# Mutating a minibinder against a bacterial SpoU-type methyltransferase

The target is a bacterial tRNA/rRNA methyltransferase SpoU type domain-containing protein.

Target sequence: MQPRKIIILENIRSAYNVGNCIRTADALGWEVRLTGYSPSPVENPKVKKTSLGAEEQVQLKQFNYSTDAIQEAKRLGISVIAAEIAPEAVSLTNYKREGKQSLAIIFGNEVEGVLPQTLKAVDEVVFIPMQGVKESLNIGQSSAIIMRELR

Starting minibinder, the first reference: GWKRVDVKVIVERDDEHITIPVRVKYQRGDEPEYLFITAALEKIGDNFHIVIYAYDEDDNTPPILLGESTVPASKVDDKVKEIIKDILKNV

Structure prediction before any mutation:
């Protein structure tokens, strides 16, 4: 059984960001989960403006609650982490993916980040260290970096 | 004009936090547009601190603060019902 790679998009505001994430996930062999109010390509056709057909290729599932998506992943033996700037977060540079274990990673709302309830449920939190004047990257950019690094 | 066609309300809670993400779908012809409202409630001592803000689909548009308040923890369940009712009335 090949290791599974899952990106979970929690309460994403922008359909364009969801579509960009879907396109990258297709290119890098990741499955996609949409939680909370993240727009699906069916619910908001603007998603397709950036997913450009990838929405028909990826394994895509929806959940009302991130905790349900996390529980499903954990029941299947899939490690769950979140991408967020938080006191207990480890730098992506230092994150070790031991062996070829299956992995799910959660990205949160562009304004609020990952919900507090969701952060309590994940196994670990990672962040991308920044050197410039900005504290964070757009989710399409950050998710691509992380999906490529953790491929 | 724009017609409200759907509202999605999610309530996430544990002992310290209650978060209420709301997505409102509006339709004009074949064009959907979305409004997002989030109420975030955090327990601080015997009270919950409440912030409510709105934003649209545009990642570049900053959120708009709709309100901020504090209620006793004993009143938080009634307050959550009031928040949801007020959001649904005004969207």
């Amino acid at each position: 059984m090949q290791p599974r790679k899952i990106i979970i998009l929690e309460n994403i505001r922008s359909a364009y960001n969801v579509g960009n994430c879907i396109r990258t996930a297709d290119a890098l062999g990741w499955e996609v989960r949409l939680t909370g109010y993240s727009p699906s390509p069916v619910e908001n056709p603007k998603v397709k403006k950036t997913s450009l057909g990838a929405e028909e290729q990826v394994q895509l599932k929806q959940f009302n609650y991130s905790t349900d998506a996390i529980q499903e992943a954990k029941r299947l033996g899939i490690s769950v982490i979140a991408a967020e700037i938080a006191p207990e977060a480890v730098s992506l540079t230092n994150y070790k993916r031991e062996g070829k274990q299956s992995l799910a990673i959660i990205f949160g709302n562009e304004v609020e980040g990952v919900l507090p309830q969701t952060l309590k449920a994940v196994d670990e939190v990672v962040f991308i260290p920044m050197q410039g004047v900005k504290e964070s990257l757009n989710i399409g950019q950050s998710s691509a970096i992380i999906m490529r690094e953790l491929r | 004009g724009w017609k409200r066609v759907d509202v999605k309300v999610i309530v996430e809670r544990d002992d310290e936090h209650i978060t209420i993400p709301v997505r409102v779908k509006y339709q004009r012809g074949d064009e959907p547009e979305y409004l997002f409202i989030t109420a975030a409630l955090e327990k601080i001592g015997d009270n919950f601190h409440i912030v409510i803000y709105a934003y649209d689909e545009d990642d570049n548009t900053p959120p708009i603060l709709l309100g901020e308040s504090t209620v006793p923890a004993s009143k938080v369940d009634d307050k959550v019902k009031e928040i949801i009712k007020d959001i649904l009335k005004n969207v």

Every structure here is predicted, and every binding outcome is inferred from those models rather than measured.

## F36Y+T61E

Q: Should I expect F36Y+T61E to boost binding?

A: No, expect essentially no change. On strand 3, the binder's Tyr36 rests against target Arg13 and Tyr37 as Phe36 does, and adds a hydrogen bond to the Arg13 backbone. The binder's loop residue 61, however, loses its backbone hydrogen bond to that arginine. Gain and loss may cancel, and the reference stays.

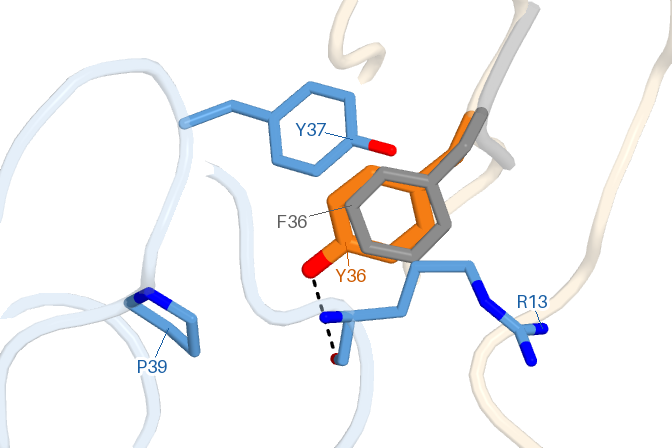
F36Y, with the old side chain in gray, the new one in orange, and target Arg13, Tyr37 and Pro39 in blue. Each close-up shows one of several predicted models, with close polar atoms joined by dashes; the text counts only contacts that most of the models share.

## E12D+T61V

Q: How does the E12D+T61V mutant bind compared with the reference?

A: It is predicted to bind more weakly. In the reference, Glu12 on strand 1 lies against target Tyr65, Leu115 and Gln117. The shorter aspartate may bring its charge too near this partly nonpolar patch, but the mutant cannot be placed reliably on the target, and T61V may share the blame.

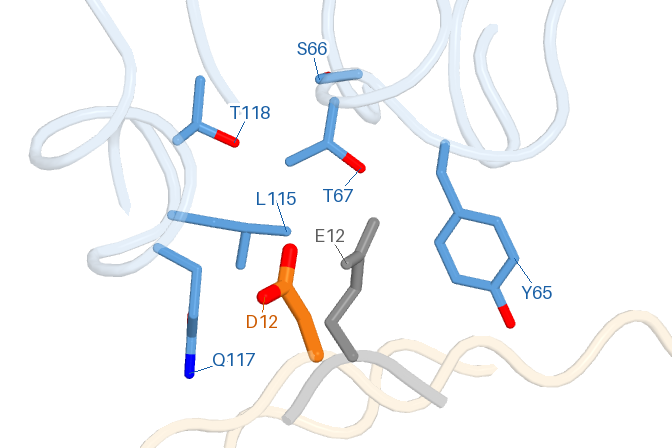
E12D near target Tyr65, Leu115 and Gln117.

## H17Y+E57L

Q: How does the affinity of H17Y+E57L compare with that of the reference?

A: Its predicted affinity falls far short. The reference's His17, on strand 2, touches target Pro116, while its loop residue Glu57 hydrogen-bonds to target Asn44 and forms a salt bridge with Lys46. A leucine side chain can do neither, which may matter, though there is no trustworthy model of the mutant complex.

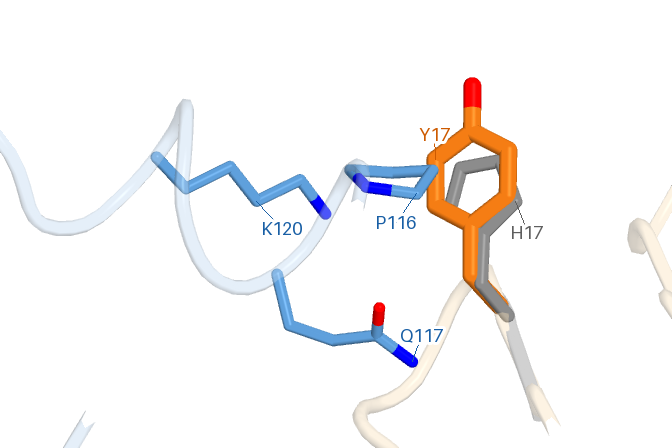
H17Y beside target Pro116, Gln117 and Lys120.

## I10R+D59L

Q: Is I10R+D59L affinity-enhancing, affinity-reducing or affinity-neutral?

A: Affinity-neutral, by prediction. The binder's Arg10, on strand 1, keeps contact with target Gly36 and Tyr65 and adds hydrogen bonding to Asn64. Its loop residue 59 trades hydrogen bonds to target Asn17 and Asn138 for packing against Arg13 and Ser14, and no longer holds a negative charge near Glu110. These exchanges seem to balance, and neither mutation is kept.

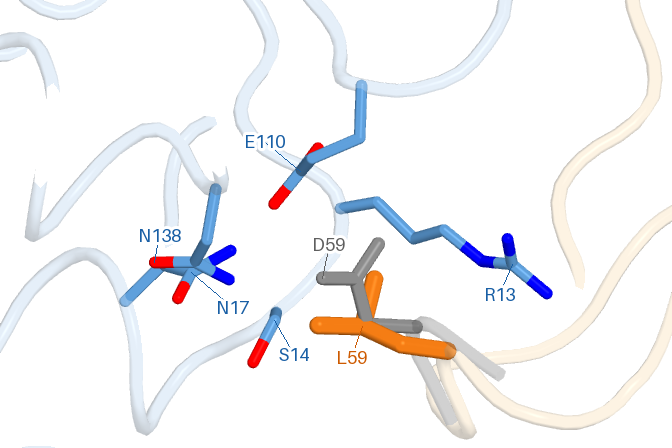
D59L among target Arg13, Ser14, Asn17, Glu110 and Asn138.

## I18M+F36S

Q: What does I18M+F36S do to the strength of the complex?

A: It is expected to weaken it. The reference's Ile18, on strand 2, only grazes target Gln117, whereas its Phe36 ring lies against target Arg13 and Tyr37. Losing that ring is the likelier cause, although the mutant's binding geometry is uncertain.

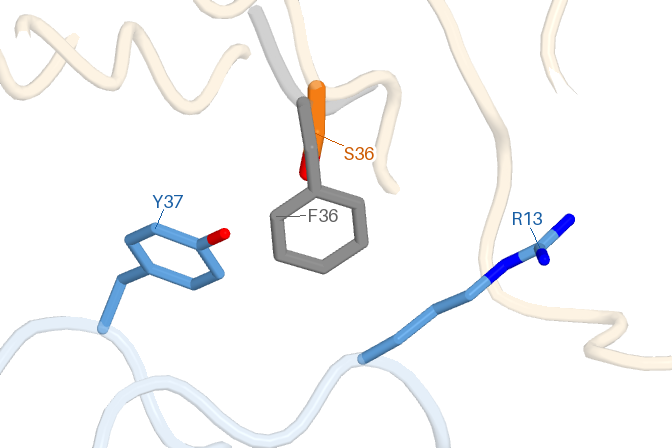
F36S next to target Arg13 and Tyr37.

## E12V

Q: Should I expect E12V to boost binding?

A: Yes, a large boost is predicted, and this mutant becomes the reference. Like the glutamate it replaces, Val12 sits against target Tyr65, Leu115 and Gln117, with a backbone hydrogen bond to Gln117. Since the partners are unchanged, the gain probably comes from fit: a compact, uncharged side chain suits tyrosine and leucine neighbours, and valine favors a strand.

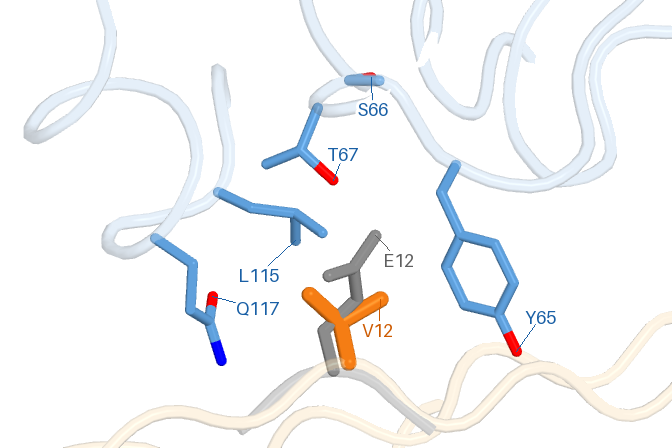
E12V facing target Tyr65, Leu115 and Gln117.

## T19L+F36M

Q: How does the T19L+F36M mutant bind relative to the reference?

A: It is modelled as binding far more weakly. On strand 2, the binder's Leu19 touches target Leu115 and Glu112 but lacks threonine's hydrogen bond to Gln117. Its Met36 still reaches target Tyr37 but no longer Arg13. Either loss could be responsible.

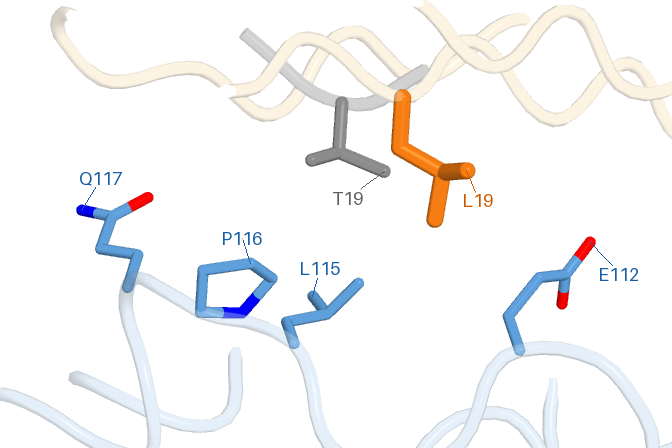
T19L with target Glu112, Leu115 and Gln117.

## V12L

Q: Could you tell me how V12L compares with the reference in affinity?

A: It is predicted to fall far short. The binder's Leu12 meets the same target residues as valine, Tyr65, Leu115 and Gln117, so the contacts do not explain the drop. Size and shape may matter here as well as nonpolar character.

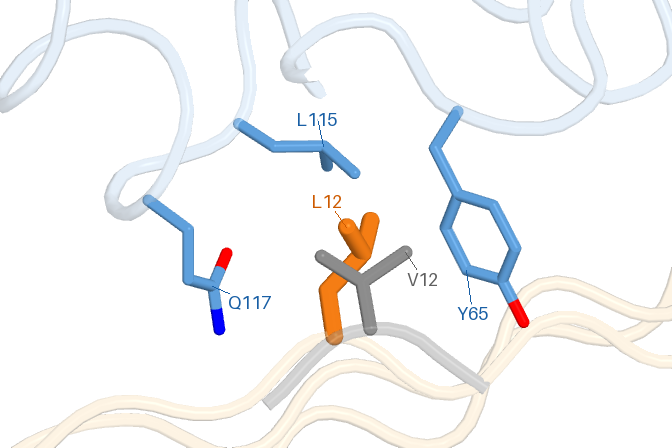
V12L against target Tyr65, Leu115 and Gln117.

## D59Q+P63Y

Q: Does D59Q+P63Y count as affinity-enhancing, affinity-reducing or affinity-neutral?

A: It is computed to be affinity-neutral. In the binder's loop, Gln59 keeps the hydrogen bond to target Asn138, loses the one to Asn17 and removes the like charge near Glu110. The binder's Tyr63 touches target Val111 just as proline does. Both positions appear tolerant, and the reference is unchanged.

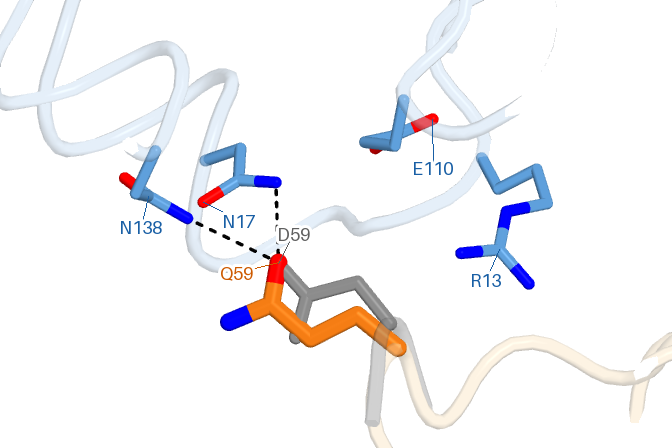
D59Q near target Asn17, Glu110 and Asn138.

## T19F

Q: What does T19F do to the strength of the complex?

A: It weakens it greatly, according to the prediction. The binder's Phe19 spreads across target Leu115, Pro116 and Gln117 but gives up the hydrogen bond to Gln117. Leucine loses the same bond, which suggests that this site prefers a small hydroxyl-bearing side chain to extra nonpolar bulk.

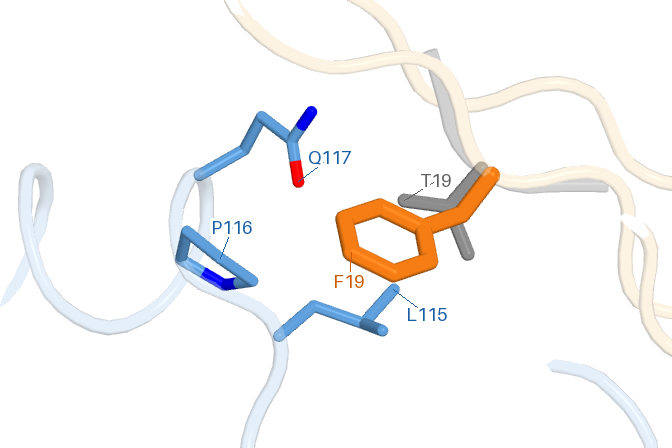
T19F alongside target Leu115, Pro116 and Gln117.

## I10L+T38H

Q: Should I expect I10L+T38H to boost binding?

A: Yes, a boost is predicted, and both mutations join the reference. The binder's Leu10 adds target Asn64 to its contacts with Gly36 and Tyr65. On strand 3, its His38 stays against target Glu112, though without threonine's hydrogen bond. Fuller packing at position 10 may help, but neither mutation is tested alone.

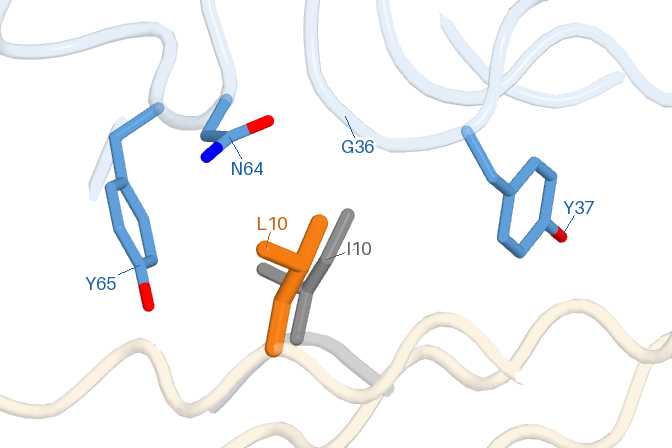
I10L beside target Gly36, Asn64 and Tyr65.

## P21Y+E57Q

Q: How does the P21Y+E57Q mutant bind compared with the reference?

A: It is expected to bind more weakly. On strand 2, the binder's Tyr21 gains a hydrogen bond to target Asn11 and contact with Leu115. Its Gln57 still bonds to target Asn44 but cannot form the salt bridge with Lys46, and its Phe36 loses contact with target Arg13. The missing charge or the bulkier residue 21 could outweigh the gains.

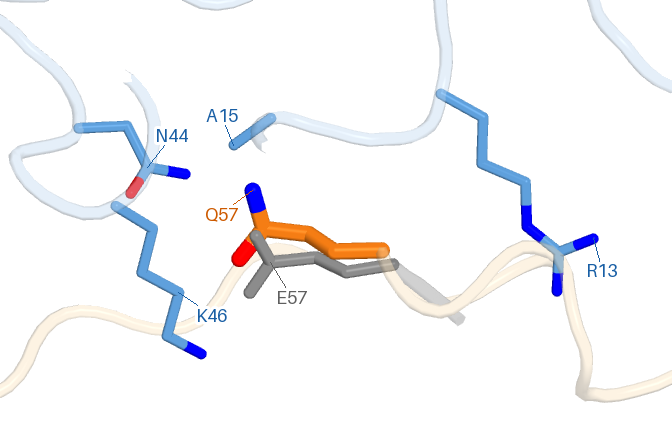
E57Q with target Asn44 and Lys46.

## L10H+E16P

Q: How does L10H+E16P compare with the reference in affinity?

A: Its computed affinity falls far short. The binder's His10 loses contact with target Asn64, and nearby binder Lys8 loses its hydrogen bonds to target Gly36 and Asn64. The reference's loop residue Glu16 only brushes target Lys120, so proline removes little contact, though it could strain the loop. Either mutation may be at fault.

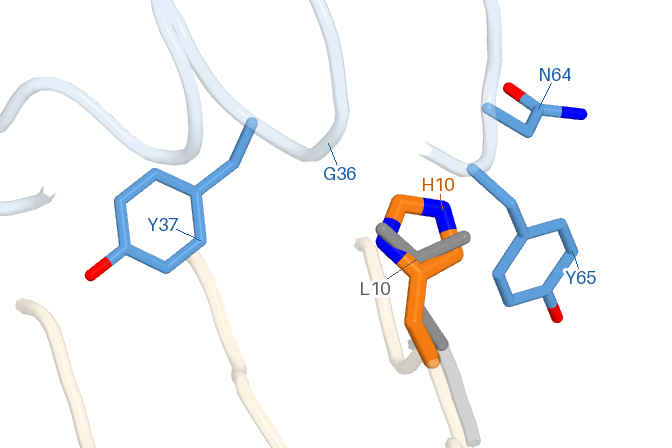
L10H near target Gly36, Asn64 and Tyr65.

## R13K+D56I

Q: Is R13K+D56I affinity-enhancing, affinity-reducing or affinity-neutral?

A: The prediction is affinity-neutral, so the reference stays. The binder's residue 13, on strand 1, hardly reaches target Gln117 as either arginine or lysine. In the binder's loop, Ile56 drops the salt bridge to target Arg13 but keeps a backbone hydrogen bond to it. The charge seems dispensable, perhaps because binder Asp59 takes over the bridge.

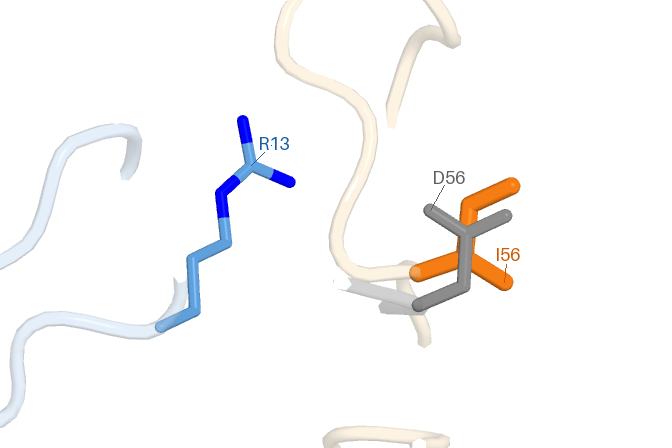
D56I next to target Arg13.

## Y34F+D56T

Q: What does Y34F+D56T do to the strength of the complex?

A: It is predicted to strengthen it, and this mutant becomes the reference. On strand 3, the binder's Phe34 still touches target Asn44 but lacks the hydroxyl that bonds to the Glu43 backbone, which binder Lys25 now engages instead. The binder's Thr56 keeps the backbone hydrogen bond to target Arg13 without the salt bridge. Shedding groups that are costly to remove from water might help, but the contacts give no clear explanation, and neither mutation can be credited alone.

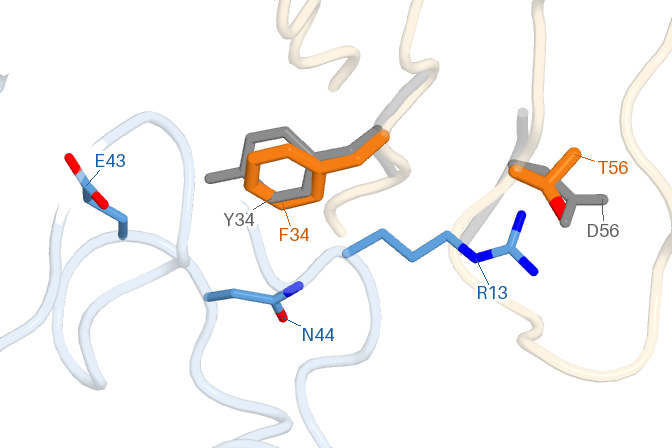
Y34F+D56T with target Arg13, Glu43 and Asn44.

## K8R+Y55F

Q: Should I expect K8R+Y55F to boost binding?

A: No, expect a decline. On strand 1, the binder's Arg8 exchanges a hydrogen bond to target Asn64 for a salt bridge with Glu43. On strand 4, its Phe55 touches target Val111 as well as Arg13, while its Pro32 loses contact with target Pro45 and Lys46. The losses apparently outweigh the gains, and neither mutation is kept.

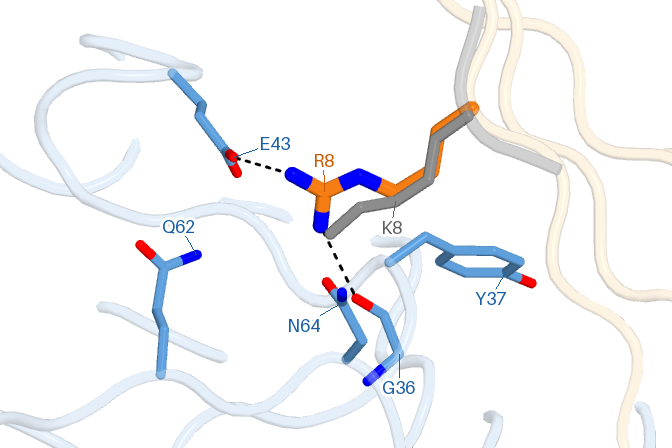
K8R among target Gly36, Tyr37, Glu43 and Asn64.

## I10L+E12V+Y34F+T38H+D56T

The best design overall carries these five mutations. It is predicted to bind far better than the start, with a confidently modelled interface.

Final sequence: GWKRVDVKVLVVRDDEHITIPVRVKYQRGDEPEFLFIHAALEKIGDNFHIVIYAYTEDDNTPPILLGESTVPASKVDDKVKEIIKDILKNV

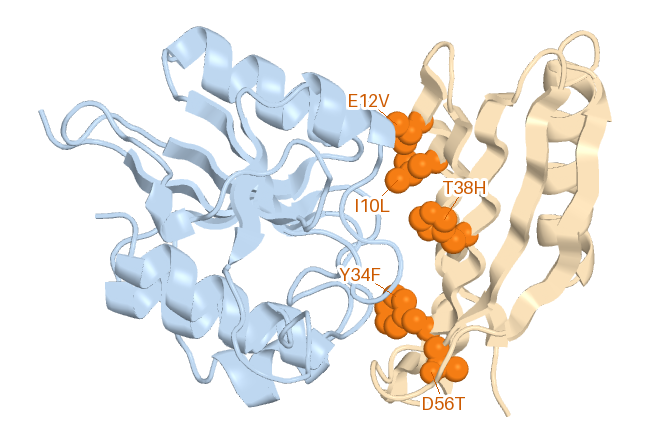
The final complex, with the target in pale blue, the binder in pale orange, and side chains that differ from the start as orange spheres.

## What does this target want from a binder?

The clearest evidence comes from single mutations facing target Leu115 and Gln117. The predictions favor compact, nonpolar valine at binder position 12 and small, hydrogen-bonding threonine at 19. They argue against an acid or leucine at 12, and against nonpolar bulk at 19.

Paired mutations give more tentative guidance. The predictions favor binder Lys8 and Leu10 around target Gly36 and Asn64, an aromatic ring at binder position 36 against target Arg13 and Tyr37, and binder Glu57 opposite target Lys46. Mutants that remove that ring or that charge, or put histidine at position 10, all fare worse. Binder Phe34, His38 and Thr56 belong to the favored combination, while loop positions 56, 59 and 63 appear to accept varied side chains.

Avoid enlarging a side chain merely to add contacts: the mutants carrying Phe19, Tyr21 or Arg8 each make new ones, yet all are predicted to bind more weakly.